# A nanobody against a DUF6440 domain-containing protein

A tyrosine sits on a strand of the target, a DUF6440 domain-containing protein from Bacillota, between an isoleucine and a lysine. The binder facing it is a 126-residue nanobody.

Target sequence: MFNSNEDKRFKVIYKQGFAPSCKIIVDTETGVNYLFTADGYAGGLTVLLDSEGKPVISSVIPKAKDN

Starting nanobody: QVQLVESGGGLVQAGDSLRLSCAASGRTDNNYVDGWFRQALGKEREFVAVIYSLFGDTYYTDSVKGRFTISRDNAKNTVYLQMNSLKPEDTAVYYCARAVIFEYDETYRASSYDYWGQGTQVTVSS

Structure prediction before any mutation:
Amino acid sequence: MFNSNEDKRFKVIYKQGFAPSCKIIVDTETGVNYLFTADGYAGGLTVLLDSEGKPVISSVIPKAKDN
Amino acid sequence: QVQLVESGGGLVQAGDSLRLSCAASGRTDNNYVDGWFRQALGKEREFVAVIYSLFGDTYYTDSVKGRFTISRDNAKNTVYLQMNSLKPEDTAVYYCARAVIFEYDETYRASSYDYWGQGTQVTVSS
Repeated sequence: MFNSNEDKRFKVIYKQGFAPSCKIIVDTETGVNYLFTADGYAGGLTVLLDSEGKPVISSVIPKAKDN
Repeated sequence: QVQLVESGGGLVQAGDSLRLSCAASGRTDNNYVDGWFRQALGKEREFVAVIYSLFGDTYYTDSVKGRFTISRDNAKNTVYLQMNSLKPEDTAVYYCARAVIFEYDETYRASSYDYWGQGTQVTVSS
């Protein structure tokens, strides 16, 4: 049984609520954060911006084998 | 890159309190988690507590609820574990850990963490 968390490119690093819900999703390759919101079948996705209007970037740990 | 250094361990008697500190240095993200794990002699490392930086959510393993409190001082980039009503069963090496990229619901797993301290010994005599 594999631990799928180690292989996932997109991870949920924050979640709040249900109907509506909010999640912050990180692209583990780039560190870019996205805000996903949903209420029933309605949903939206945007790049998460900080208070200065800049994209929020999580620090990425380089893969051990990449050149 | 993050370095973590634990301090505050020691030898105490049952019923005593201790406060562990974990000082972080290096790069600091806005959204991360800090956790405390412990490993008793001959046992696997086990989850104790976690604090989420973004809104301060905390979770504890059942055996420490009501006795241990995790907290964070953002100005000092330091996380604390206040341990009250210590029991001999709390004897272990305590490790702090940090993750920046993680699954929100998987922070109880040691494999979720990328940075680890060297550990501090807590010994509780009866």

All structures and outcomes here are computed, and no affinity is measured. Numbering runs sequentially along each chain, with no antibody scheme. Each candidate is built from, and compared with, the parent: the best design so far.

## R27->E/L54->D/S111->Q

Binder R27 in CDR1 hydrogen-bonds to target S59, L54 in CDR2 rests on target Y14, and S111 in CDR3 grazes target E6. Introduced together, these swaps are a predicted setback for binding. E27 loses the hydrogen bond, D54 puts a charge against the target's aromatic ring, and Q111 stays peripheral. Either of the first two could be responsible.

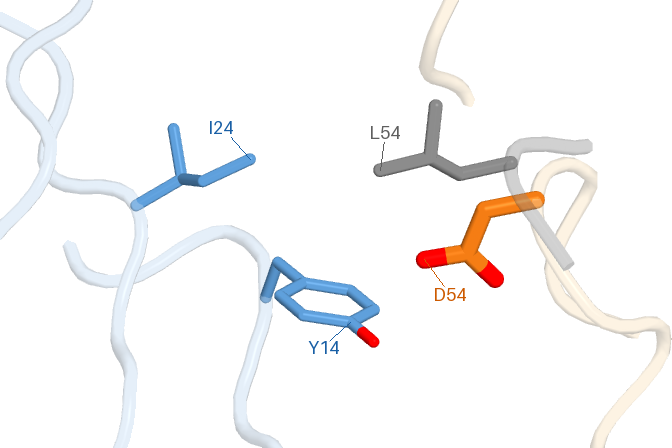
L54->D near target Y14 and I24, with the old side chain gray, the new one orange and target residues blue. Each close-up shows one of several predicted models, with close polar atoms joined by dashes; a bond that most other predictions lack is treated as absent in the text.

## V100->L/D105->N/Y115->S

In CDR3, V100 packs against target S58, D105 forms a salt bridge with target K15, and Y115 leans on target I61. The swaps make for a much worse predicted binder. No reliable pose emerges. Losing both a charge pair and an aromatic surface may explain this.

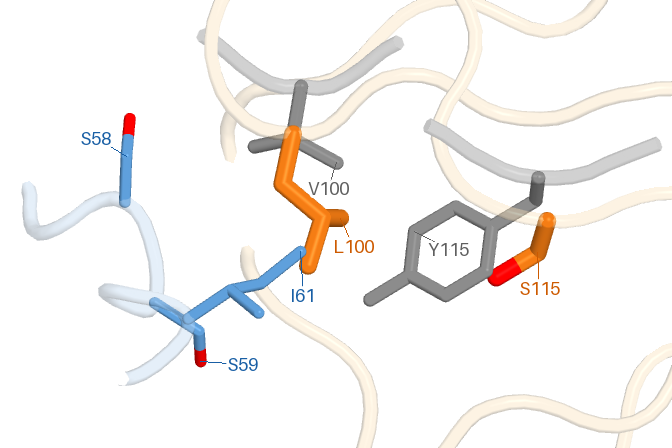
V100->L and Y115->S near target S58, S59 and I61.

## I101->Q

Binder I101 in CDR3 nestles among target V26, T28, S58 and V60. This swap is predicted to reduce binding. Glutamine hydrogen-bonds to target K11 through its backbone and to the backbone of target S59, but trades target S58 and V60 for I61. Burying an amide in this largely nonpolar patch probably costs more than the new bonds repay.

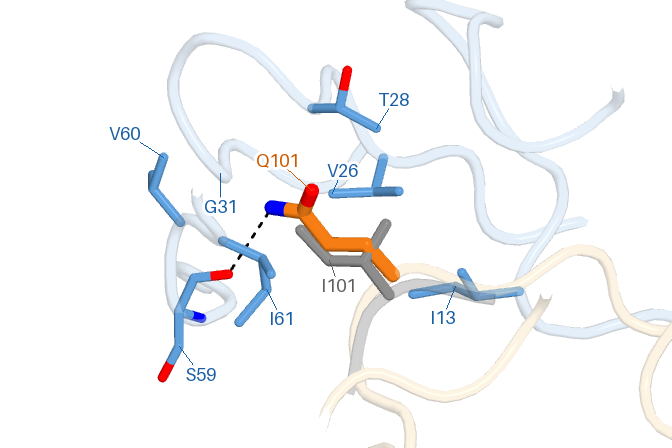
I101->Q among target V26, T28, S59, V60 and I61.

## Y104->E

Binder Y104 in CDR3 makes a backbone-to-backbone hydrogen bond with target V12 and lies along target I13, Y14 and K15. Against the parent, the candidate is predicted to be far weaker. It has no dependable pose. Glutamate could keep the backbone bond, so the likely loss is the broad ring that covers the strand.

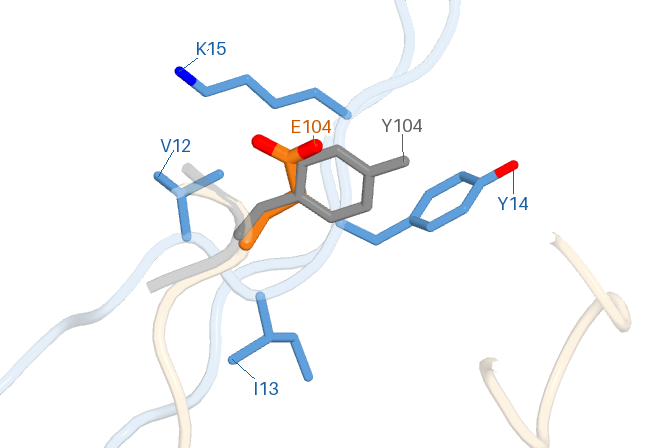
Y104->E beside target V12, I13, Y14 and K15.

## Y104->L/D105->G/Y115->Q

Binder Y104 covers the target strand, D105 pairs with target K15, and Y115 touches target I61. This combination is a large setback for predicted binding. The complex is too uncertain to read. Leucine may be a poor substitute for the ring, but the other swaps prevent a separate verdict.

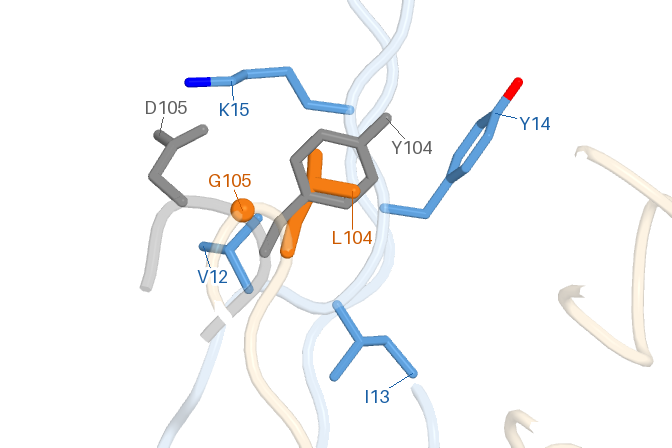
Y104->L and D105->G beside target residues V12 to K15.

## Y32->N

Binder Y32 in CDR1 has no consistent contact with the target. The swap makes for a worse binder in the model. N32 makes no steady contact either, yet binder D29 loses its bond to the target S59 backbone, and binder V100 leaves target S58. The tyrosine may brace the binding loops.

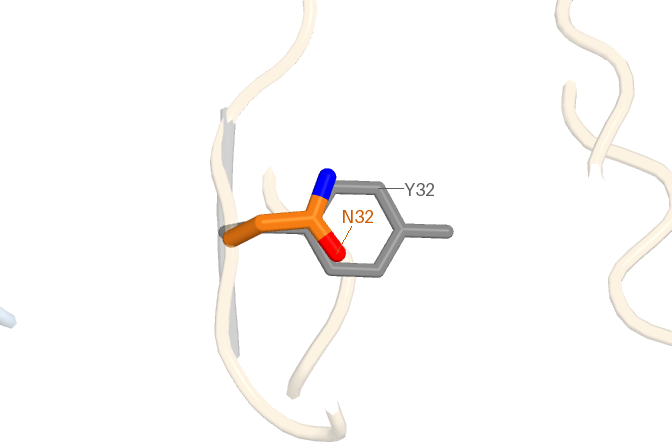
Y32->N, with no target residue close enough to draw.

## D29->V/F55->D/D105->S

D29 in CDR1 hydrogen-bonds to both the backbone and side chain of target S59, F55 in CDR2 packs on target Y14, and D105 pairs with target K15. These swaps are expected to reduce binding sharply. No convincing pose remains, plausibly because polar anchors in two loops disappear at once.

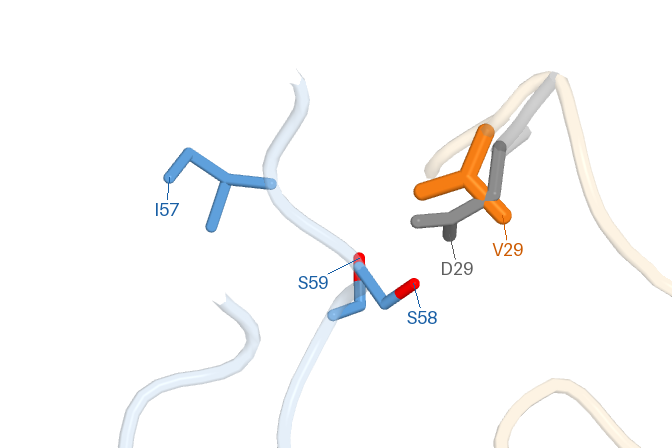
D29->V laid onto the parent's pose near target I57, S58 and S59.

## F55->W/I101->L/F102->E

Binder F55 touches target Y14, I101 fills the patch around target V26 and V60, and F102 in CDR3 rests on target I13. Relative to the parent, predicted binding is far weaker. The model cannot place the binder with confidence. A carboxylate facing isoleucine is one suspect, though either change of shape could contribute.

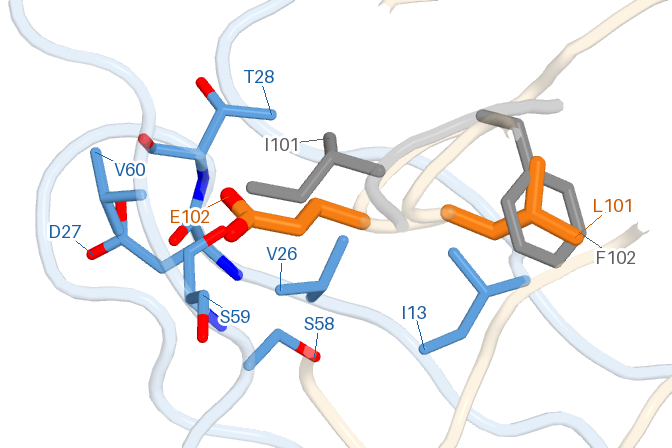
I101->L and F102->E laid onto the parent's pose near target I13, V26, T28 and V60.

## R27->Y/F55->S/E103->D

Binder R27 bonds to target S59, and F55 lies on target Y14. E103 in CDR3 forms a salt bridge with target K8, packs on target N5 and K11, and bonds to the target V12 backbone. Together, the swaps are a predicted improvement for binding, and this candidate becomes the parent.

Y27 packs on target S59, S55 still touches target Y14, and the shorter D103 keeps target K8 and K11. Binder N31 gains a hydrogen bond to the target I13 backbone, while binder Y104 shifts its packing from target I13 to V12. The loops may sit better along the strand, but no single swap can be credited. Both added contacts also appear in the weaker R27->E/L54->D/S111->Q candidate.

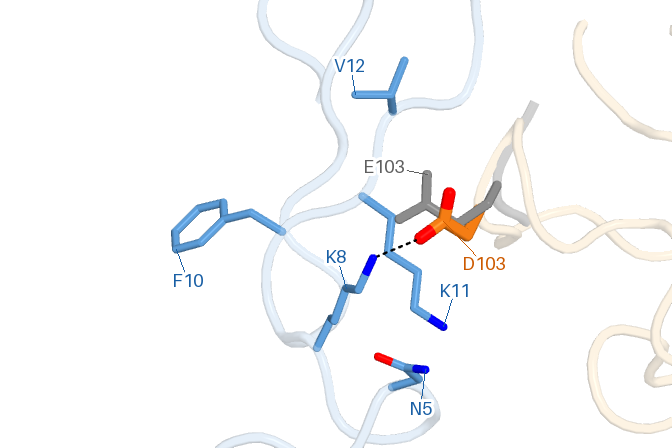
E103->D near target N5, K8, K11 and V12.

## N31->L

Binder N31 in CDR1 now hydrogen-bonds to the backbone of target I13. Replacing it makes for a worse predicted binder. Leucine packs on that same residue but cannot bond through its side chain, which probably leaves a backbone polar group without a partner.

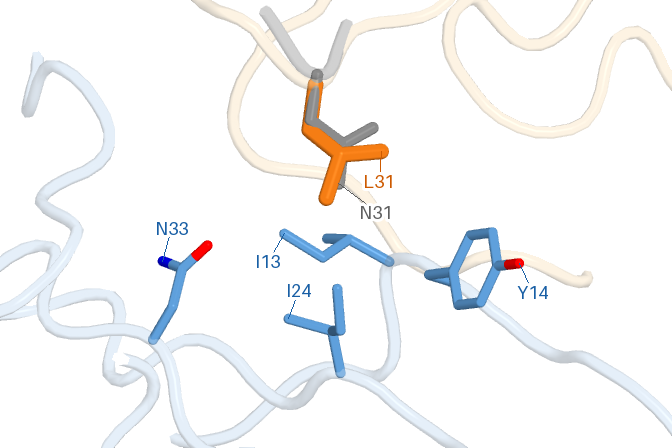
N31->L near target I13, Y14 and I24.

## Y115->F

Binder Y115 packs against target I61. The swap does essentially nothing to predicted binding, and the parent stays. Phenylalanine keeps the contact, suggesting that the hydroxyl is dispensable.

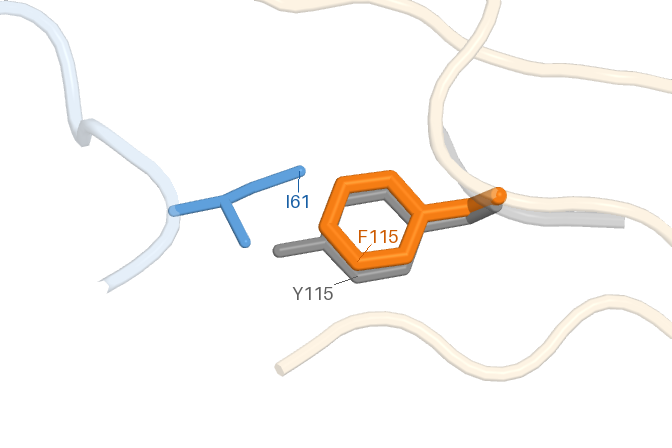
Y115->F beside target I61.

## N31->A/F102->D/Y115->F

Binder N31 and F102 meet target I13 by hydrogen bonding and packing, respectively, while Y115 meets target I61. Compared with the parent, the candidate is computed to be far weaker. Its pose is unresolved. Since Y115->F is neutral alone, disrupting the two contacts with target I13 is the likelier cause.

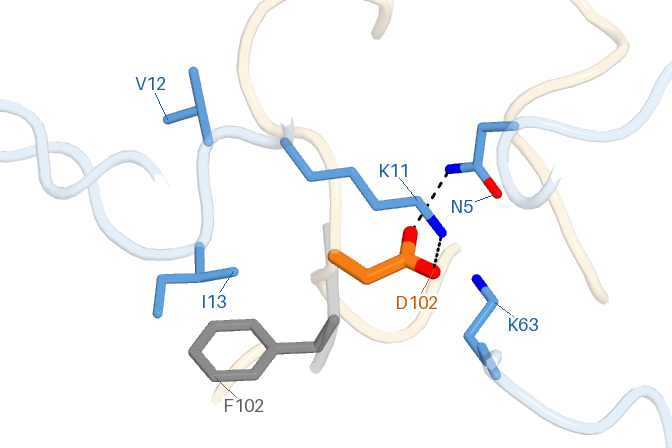
F102->D near target K11, V12 and I13.

## Y27->R/L54->I/V100->G

Binder Y27 packs on target S59, L54 packs on target Y14, and V100 only brushes target S58 and S59. These swaps are a major predicted setback. R27 finds no stable contact, I54 keeps target Y14, G100 grazes target S58, and binder D29 gains packing on target S59. Such small changes hardly explain the drop, though glycine may loosen CDR3.

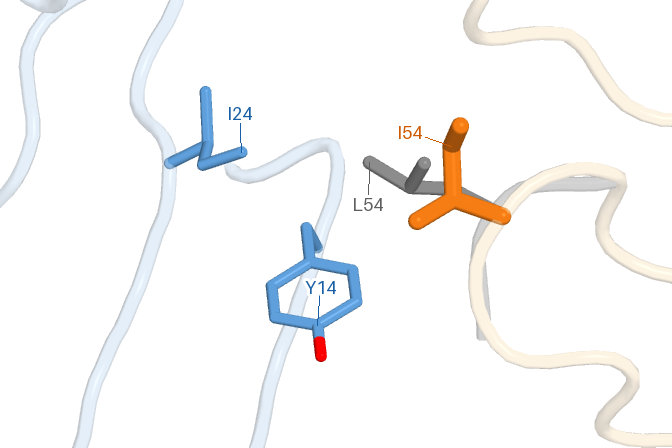
L54->I near target Y14 and I24.

## S111->E

Binder S111 has no regular contact in this parent. The swap makes for an essentially unchanged binder in the prediction and is not kept. Glutamate also stays clear of the target, so its charge probably matters little.

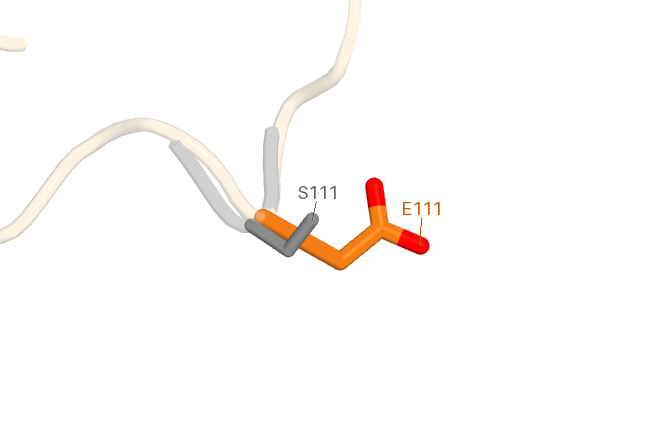
S111->E, with no target residue within drawing range.

## S55->I

Binder S55 sits against target Y14. This swap is predicted to reduce binding greatly. Isoleucine still touches the ring, so the contacts offer no explanation. Phenylalanine occupies this position in the starting design, which suggests that branching near the backbone, more than size alone, may be the trouble.

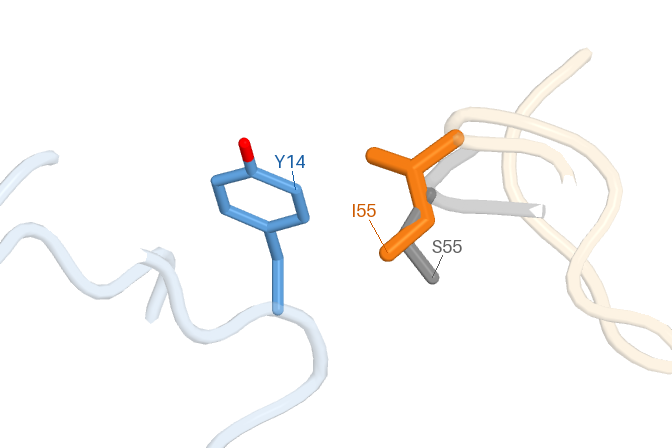
S55->I beside target Y14.

## D103->R

Binder D103 pairs with target K8 and packs on target K11. Next to the parent, the candidate is expected to be far weaker. No credible pose is found. Arginine brings a long, positive side chain toward two lysines, probably turning attraction into repulsion.

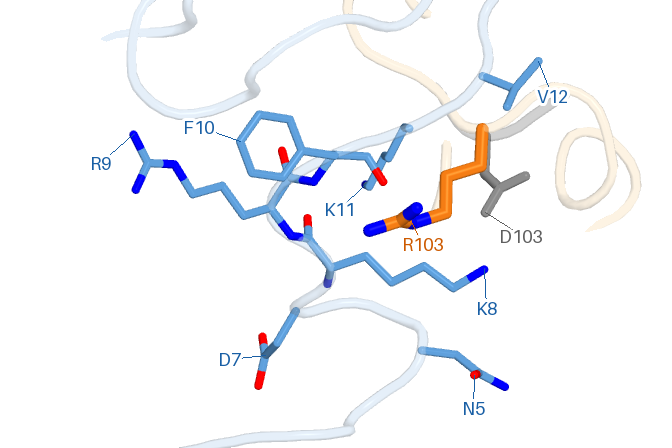
D103->R laid onto the parent's pose near target N5, K8 and K11.

## S55->F/I101->D/D103->E

Binder S55 touches target Y14, I101 packs on target T28, S58 and V60, and D103 pairs with target K8. The combination is a severe setback for modelled binding. The pose becomes uncertain. F55 and E103 both occur in the starting complex, so suspicion falls mainly on burying a charge at position 101.

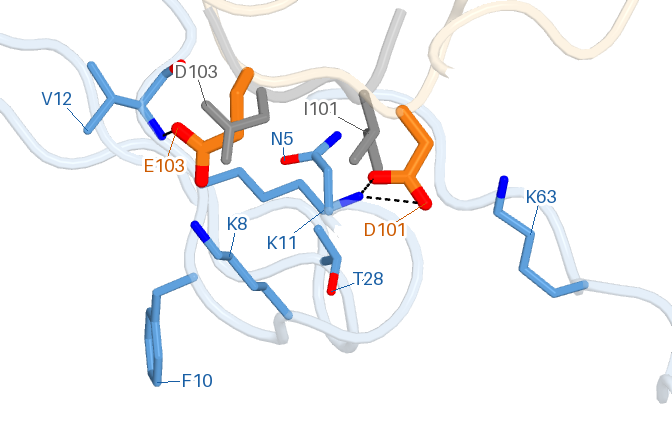
I101->D and D103->E near target K8, K11, V12 and T28.

## Y27->F

Binder Y27 packs against target S59. The swap makes for a better predicted binder and is carried forward. F27 has no lasting target contact, while binder D29 gains packing on target S59. Removing the hydroxyl may let CDR1 settle, although the same gain accompanies the much weaker Y27->R/L54->I/V100->G candidate and cannot be the whole explanation.

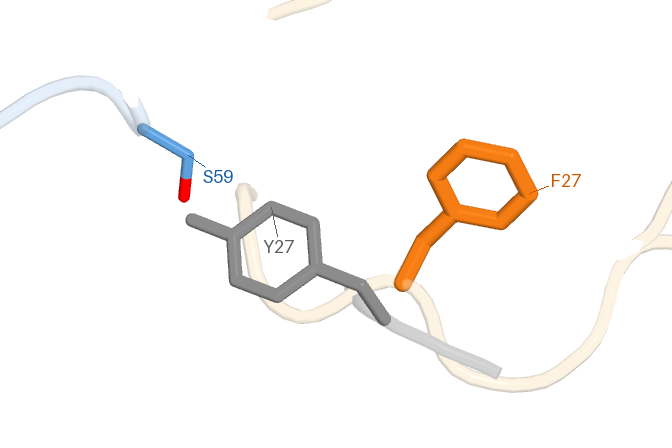
Y27->F near target S59.

## The resulting design

The best design carries R27->F/F55->S/E103->D. It is predicted to bind far better than the start, with moderate confidence in the modelled interface.

Final sequence: QVQLVESGGGLVQAGDSLRLSCAASGFTDNNYVDGWFRQALGKEREFVAVIYSLSGDTYYTDSVKGRFTISRDNAKNTVYLQMNSLKPEDTAVYYCARAVIFDYDETYRASSYDYWGQGTQVTVSS

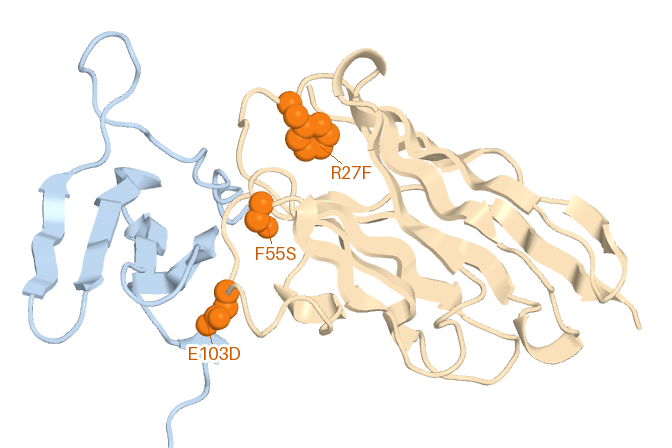
The final complex, with the target pale blue, the binder pale orange and side chains that differ from the start as orange spheres.

## What this target wants

The predictions favor a binder that covers the target strand from V12 to K15. Single swaps support tyrosine at binder position 104, a hydrogen-bonding asparagine at 31, and small serine over isoleucine at 55. Binder F102 and L54 add nonpolar contacts with target I13 and Y14, though neither is tested alone. Beside the strand, hydrophobic binder I101 suits the patch formed by target T28, S58 and V60.

Polar contacts surround this core. Binder D103 and D105 pair with target K8 and K15, while binder D29 and E106 hydrogen-bond to target S59 and N5. Binder D114 packs on target I61. Away from steady contact, the predictions favor aromatic residues at binder positions 27 and 32, and they tolerate glutamate at 111 and phenylalanine at 115.

They disfavor a positive charge at binder position 103, polar replacements at 101, and acids at 104 or, on evidence from combined swaps only, at 102 and 54.